Designing a minibinder against a FluMu N-terminal domain

The site in question is rich in aspartate and glutamate, with valines, glycines and a phenylalanine scattered among the acids. A binder has to accommodate all that charge while covering the nonpolar patches and finding partners for exposed backbone. The target is a Mu-like prophage FluMu N-terminal domain-containing protein from Alphaproteobacteria.

Target sequence: MTGKFLIAATVAAGFWRCGRHFTESGIVVDGSDFTEEQWERLKAEAKLRVEEVPEDDDAGPDERAVRIAEGITTLSAEDFQRDGKPKLDSLNALLGDELGKITGAERDAVWRVVKEGGFEAPTASS

Starting binder, 82 residues: SKEFAKKLKKMNKKELLKVAEEYIKEAKQAEKIDPVKAKIRIQQINLIIQRLENSPVISKAKKRLAILFLKQARKRLEKVLQ

Predicted structure:
């Protein structure tokens, strides 16, 4: 077997097979960790689930953009403009030391994503 | 529910992310959902979040973004219960 695989038990207590204890959340193994005979036993076991883990196809979201999105959701109502966008100065006060200076273009791009995800700017009513 | 939690545990990476997306989309229409359904959906979202947190195959950034939007979906549903 070539590549990486997730092997997870289908039962809460986990399951021992081929000298390994597989948890319900699963462990990631290399295809070379087991012999061909062991792989046949692992794949045949009803109390295990085997899932291929793709190496190259998971171009995830930018970690910087995700951190900005998270920051936006923590802002107070006073930190949003009348059009609903987060204030750039507020974002930089929150995240500038961690991320470096956030530009208006970055704020705008992340704001589009955050709005699409269902976030609504908080209101100032108390 | 126990049945929903069991279903989530059997899902691969693609299935889990798709289910999260579906729950995020459906919550955009939260004001049309009766309070009993909203309460069930909130419980289901909490289970999806837990399953995402425990996935060893989904990237940290992808988990964080999905969980962020699931938390927004949960917040919209919670307003229905007020």
């Amino acid at each position: 077997m070539t590549g990486k695989f997730l092997i997870a038990a289908t039962v809460a207590a986990g399951f021992w097979r081929c000298g390994r204890h597989f948890t319900e959340s699963g462990i990631v193994v290399d295809g070379s960790d087991f012999t061909e005979e062991q792989w046949e036993r692992l794949k045949a076991e009803a109390k295990l689930r085997v899932e291929e883990v793709p190496e190259d196809d998971d171009a995830g979201p930018d970690e910087r953009a995700v951190r900005i999105a998270e920051g936006i959701t923590t802002l107070s109502a006073e930190d949003f403009q009348r059009d609903g966008k987060p204030k750039l100065d507020s974002l930089n006060a929150l995240l500038g030391d961690e991320l470096g200076k956030i530009t208006g273009a970055e704020r705008d791009a992340v704001w589009r994503v955050v709005k699409e995800g269902g976030f609504e700017a908080p209101t100032a009513s108390s | 529910s126990k049945e929903f939690a069991k279903k989530l545990k059997k899902m691969n990476k693609k299935e889990l992310l798709k289910v999260a997306e579906e729950y995020i989309k459906e919550a955009k229409q939260a004001e049309k959902i009766d309070p009993v359904k909203a309460k069930i959906r909130i419980q289901q979202i909490n289970l999806i979040i837990q399953r995402l947190e425990n996935s060893p195959v989904i990237s940290k950034a992808k988990k964080r973004l999905a969980i962020l939007f699931l938390k927004q979906a949960r917040k919209r549903l919670e307003k229905v219960l007020q």

Every structure and binding effect here is a computed best guess, and nothing has been measured. The binder has four helices and meets the target mainly through the fourth and the loop before it. Each variant is built from, and compared with, the best design so far, called the reference.

Think of K10→E as a neutral mutation for predicted binding. The binder's K10, in helix 1, only grazes the target's R49. A glutamate might in principle pair with that arginine, but it makes no lasting contact with the target. The starting design remains the reference.

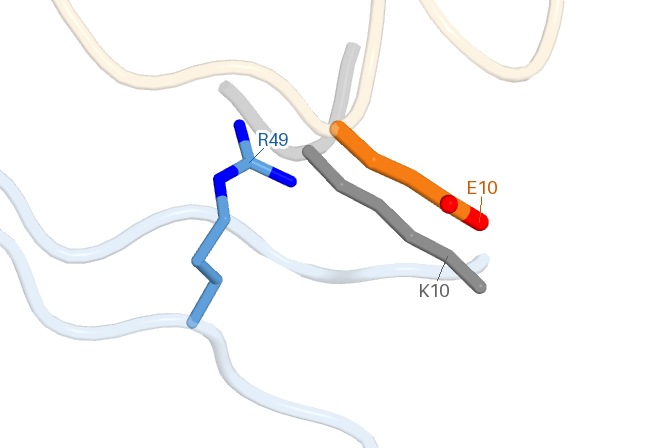
K10→E near the target's R49, with the old side chain gray, the new one orange and target residues blue. Only one of the repeated predictions is pictured each time, with dashes for its possible hydrogen bonds; the text follows the consensus of the predictions, so the two can differ.

The interface after K10→Y/R64→E is plausibly far less stable, and the model cannot place the binder with confidence. In the reference, R64 of helix 4 lies against the target's V66 and forms a salt bridge with E70, despite the nearby positive R67. A glutamate would repel E70, which makes it the likelier culprit, though the tyrosine at the marginal position 10 cannot be cleared.

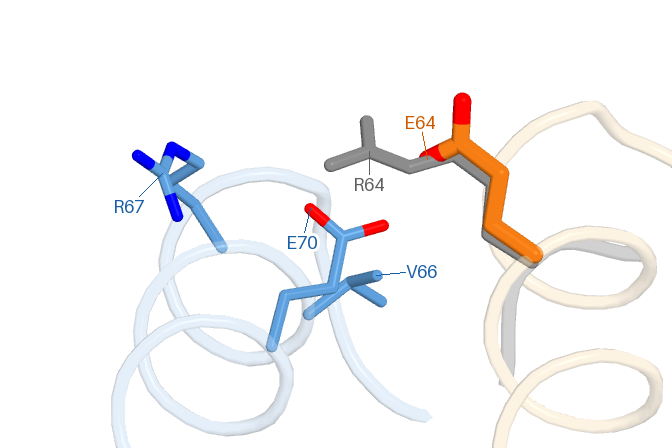
R64→E with the target's V66, R67 and E70.

The A61→T variant is predicted to gain affinity. The binder's A61, early in helix 4, only brushes the target's P61, E63 and V66. Threonine settles against them and hydrogen bonds to the P61 backbone, while the binder's R64 picks up a salt bridge to the target's E63. A little more bulk and a hydroxyl seem to suit this spot. The variant becomes the reference.

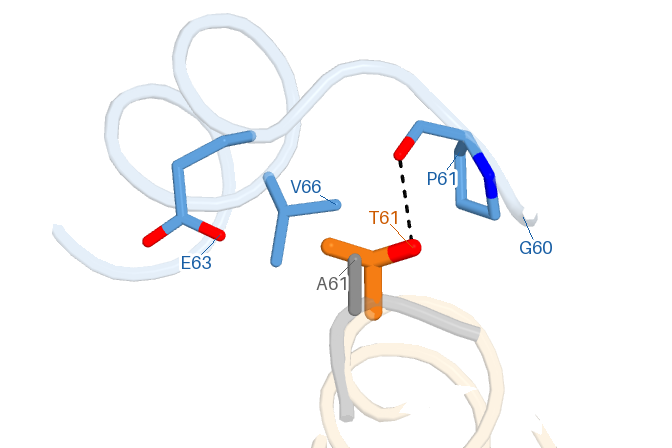
A61→T with the target's G60, P61, E63 and V66.

If F69→H/Q72→N is made, binding is likely to be better. Both positions are in helix 4. Phenylalanine covers the target's V113, V114 and G117, whereas histidine keeps only G117. Asparagine gives up glutamine's contact with the target's T73, stays against F119 and adds a hydrogen bond to the G118 backbone.

Elsewhere, the binder's I24 reaches the target's G117 and its S59 meets P54 and D57, while its T61 lets go of the target's P61. Smaller side chains may let the binder seat differently, but neither mutation can be credited alone. Both join T61 in the new reference.

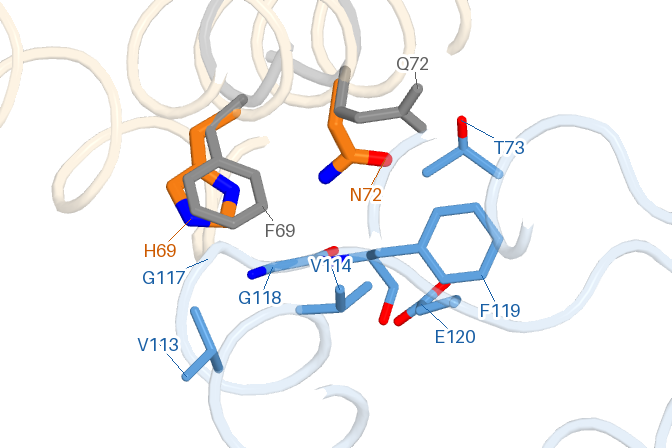
F69→H/Q72→N with the target's T73, V113, V114 and G117 through E120.

The predicted status of L65→S is diminished affinity. The binder's L65, in helix 4, rests on the target's V113. Serine loses that contact and merely skims V66, and the hydrogen bond from the binder's N72 to the target's G118 disappears too. A small polar side chain probably leaves this hydrophobic patch poorly covered.

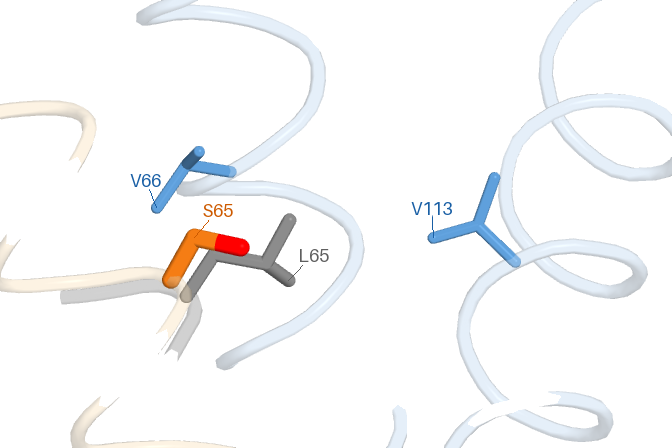
L65→S with the target's V66 and V113.

If K9→G/L68→N is engineered into the binder, the target is expected to find it a far looser partner. No reliable bound structure emerges. In the reference, K9 of helix 1 lies along the target's E24 and S25 and pairs with the E24 charge, while L68 of helix 4 nestles against A69, E70 and T73. Glycine removes a side chain and can weaken a helix, and asparagine makes a nonpolar contact polar. Either could be responsible.

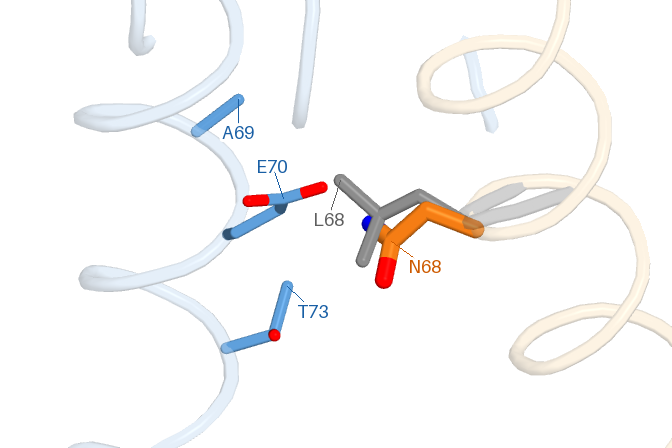
L68→N laid onto the reference pose, with the target's A69, E70 and T73.

Think of T61→Y as a large downgrade to predicted binding. In the current reference, the binder's T61 hydrogen bonds to the target's D57 and fits against D57, D62 and E63. Tyrosine lies on D62 and V66 instead, and the binder's S59 loses its hold on the target's P54 and D57. Tyrosine also has a hydroxyl, but presumably carries it too far out, on a ring too large for the space.

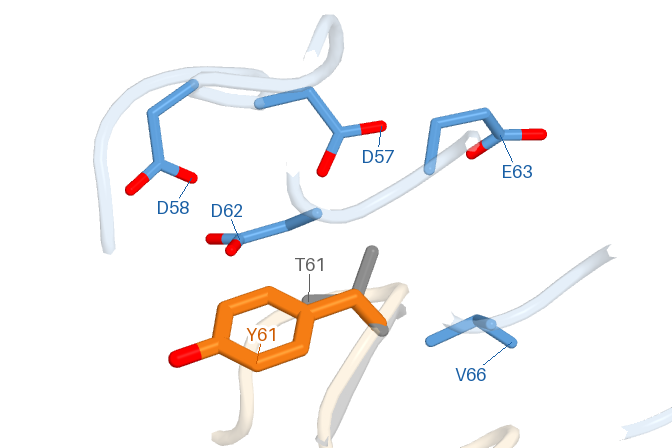
T61→Y with the target's D57, D58, D62, E63 and V66.

The interface after P56→L/T61→F is plausibly much less stable. The binder's P56, in the loop before helix 4, sits on the target's L6 and V28, where leucine makes only glancing contact. Phenylalanine behaves like tyrosine, moving to the target's D62 and V66, and both T61 and S59 lose their hydrogen bonds to its D57. That repetition suggests a ring at 61 is a problem, though losing the rigid proline may add to it.

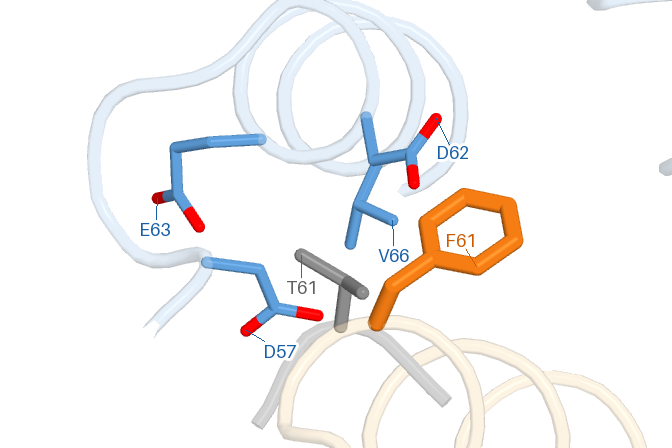
T61→F with the target's D57, D62, E63 and V66.

The N12→D/L68→F variant is predicted to lose a great deal of affinity. The binder's N12, in the loop after helix 1, hardly meets the target, but aspartate puts a negative charge near its E51. Phenylalanine keeps leucine's partners on the target and adds V114, while the binder's T61 shifts from the target's D57 to E63. Charge repulsion or an oversized ring could each explain the loss, and the extra contact does not make up for it.

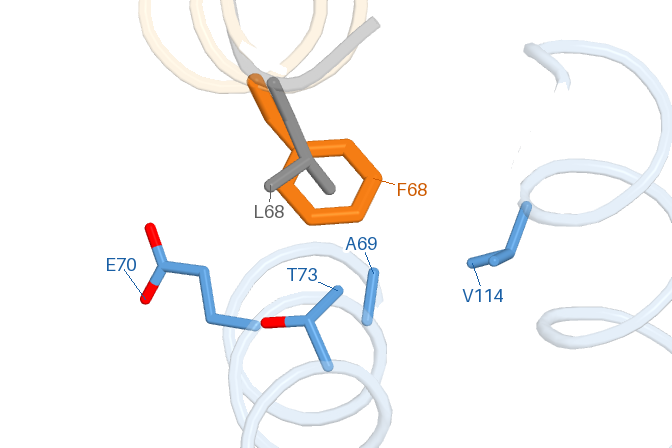
L68→F with the target's A69, E70, T73 and V114.

If L68→D/N72→K is made, binding is likely to be far poorer, and the model finds no arrangement it trusts. Aspartate would put an acid where the binder's leucine touches the target's E70. Lysine would replace the short amide that bonds to the target's G118 backbone beside F119. Both changes look unfavorable, and their effects cannot be separated.

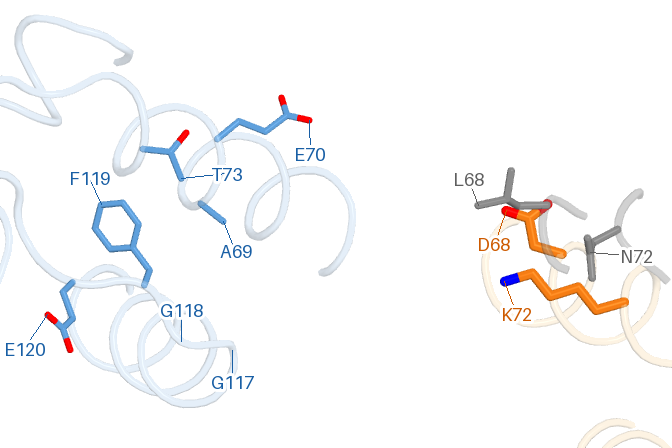
L68→D/N72→K with the target's A69, E70, T73 and G117 through E120.

The predicted status of A20→V is affinity retained. Neither side chain at this helix 2 position is in steady contact with the target. The salt bridge between the binder's K9 and the target's E24 drops out at no apparent cost. With nothing gained, the reference stays as it is.

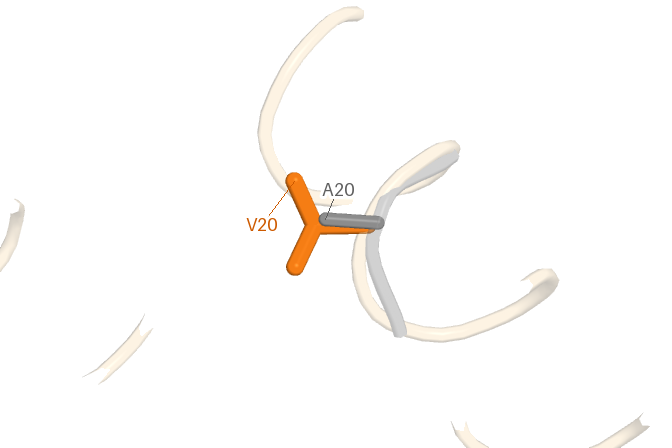
A20→V, with no target residue close enough to draw.

If K37→M is engineered into the binder, the target is expected to find it an essentially unchanged partner. This helix 3 position is off the interface with either residue. The binder's K9 again loses its bridge to the target's E24, suggesting that this pairing is dispensable. The mutation is not carried forward.

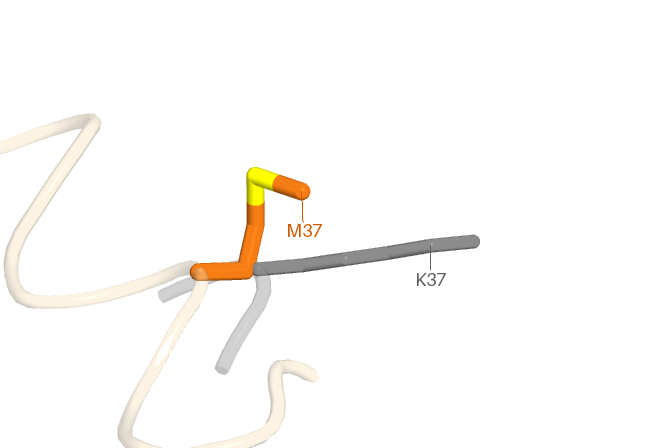
K37→M, with no target residue near enough to show.

Think of K10→E/I58→A as a downgrade to predicted binding. The glutamate now makes a backbone hydrogen bond with the target's R49, while alanine loses the loop isoleucine's faint touch on P54. The binder shifts, and its P56, V57 and S59 lose contact with the target's V28, E51 and P54, respectively. Since K10→E was neutral in the starting design, I58 may be helping to shape the loop, although it is not tested alone.

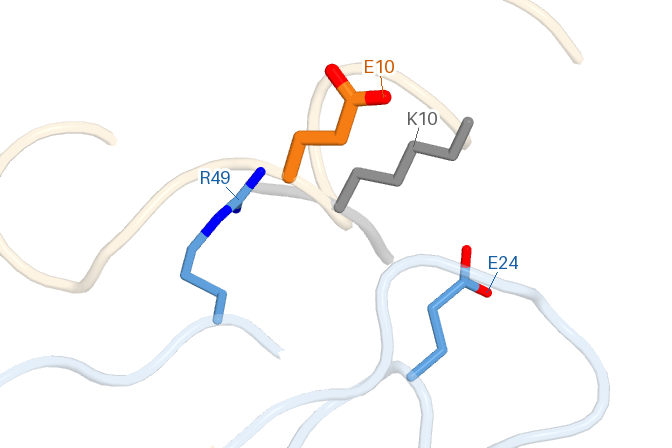
K10→E with the target's E24 and R49.

The interface after K9→E/V57→I is plausibly less stable. Glutamate replaces the binder's salt bridge to the target's E24 with a like charge and largely withdraws from E24 and S25. In the loop, isoleucine keeps valine's contact with the target's L6 but loses E51. Since the bridge alone seems dispensable, repulsion or a poorer loop fit is the more likely cause.

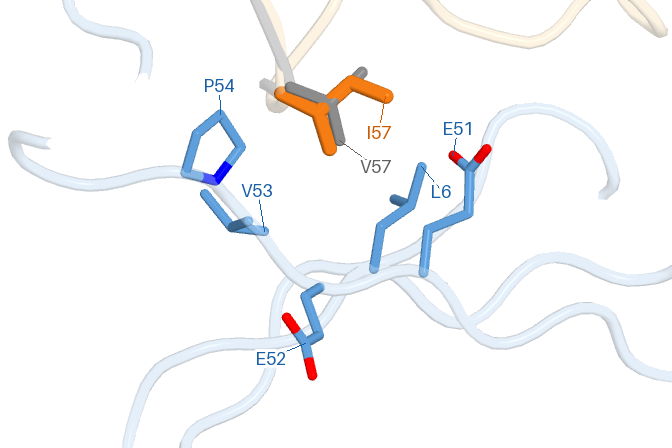
V57→I with the target's L6 and E51 through P54.

The H69→E variant is predicted to lose affinity. Glutamate still touches the target's G117, as histidine does, but the binder's I24 and K28 lose their packing against the target's G117 and G118. An acid may be a poor match for this stretch of backbone and valines on an already negative surface.

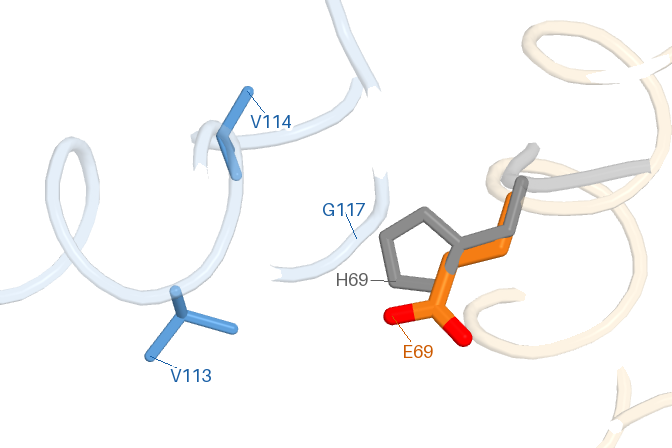
H69→E with the target's V113, V114 and G117.

If R64→L is made, binding is likely to be much poorer. Leucine preserves the contact with the target's V66 but cannot form arginine's salt bridges to E63 and E70. The binder's K60 turns from the target's D58 to E63, and its S59 releases P54 and D57. This single mutation suggests that the positive charge matters, consistent with the earlier variant carrying R64→E.

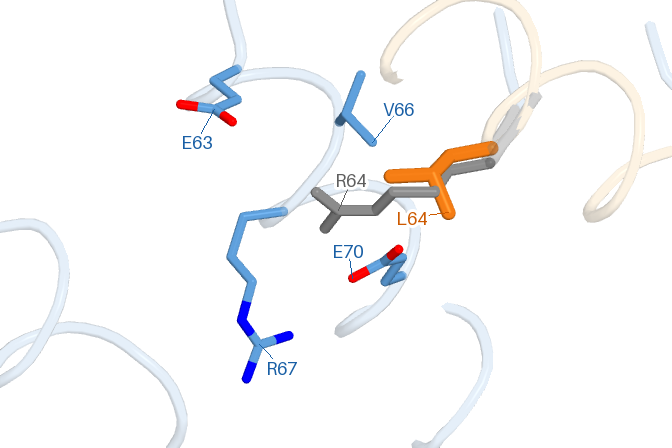
R64→L with the target's E63, V66, R67 and E70.

The predicted status of P56→Y/R76→Y is sharply diminished affinity. Tyrosine at binder position 56 keeps the target's V28 but loses L6. Late in helix 4, R76 hydrogen bonds to the target's G118 backbone and forms a salt bridge with E120, and tyrosine does neither. The binder's K28 and S59 also lose hydrogen bonds to the target. Both mutations remove plausible anchors, so the blame stays undivided.

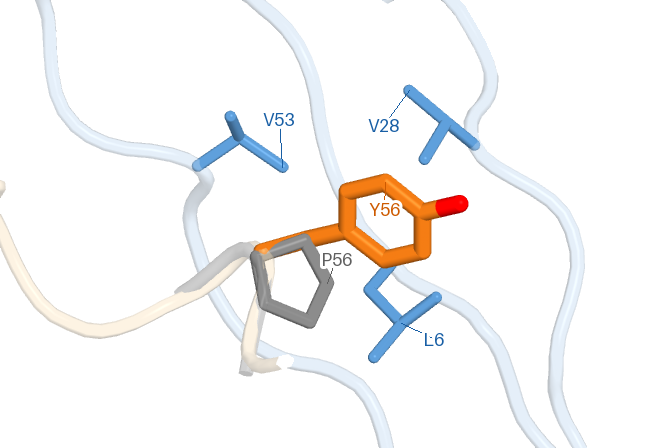
P56→Y with the target's L6, V28 and V53.

The best design overall is A61→T/F69→H/Q72→N. It has a confidently modelled interface and is predicted to bind far better than the start.

Final sequence: SKEFAKKLKKMNKKELLKVAEEYIKEAKQAEKIDPVKAKIRIQQINLIIQRLENSPVISKTKKRLAILHLKNARKRLEKVLQ

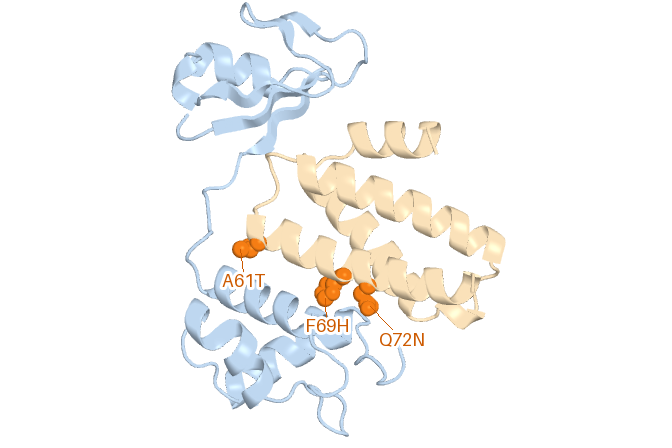
The final complex, with the target pale blue, the binder pale orange and the mutated side chains as orange spheres.

The predictions favor a binder whose helix 4 matches the target's acids with positive or small polar side chains. The clearest preferences are arginine at binder position 64, pairing with the target's E63 and E70, threonine at 61 beside its D57, and a hydrophobic leucine at 65 against its V113. Histidine at 69 and asparagine at 72 are favored as a pair along the target's G117 to F119.

The predictions also favor keeping the binder's L68 against the target's A69, E70 and T73, its R76 by E120, and its P56 to I58 loop intact beside L6 and V28, though this evidence comes only from double mutations. They disfavor aromatic rings at binder position 61, a small polar residue at 65, loss of the charge at 64 and an acid at 69. New acids facing the target's own carboxylates also look risky, while the changes away from the interface, at 20 and 37, offer no predicted gain.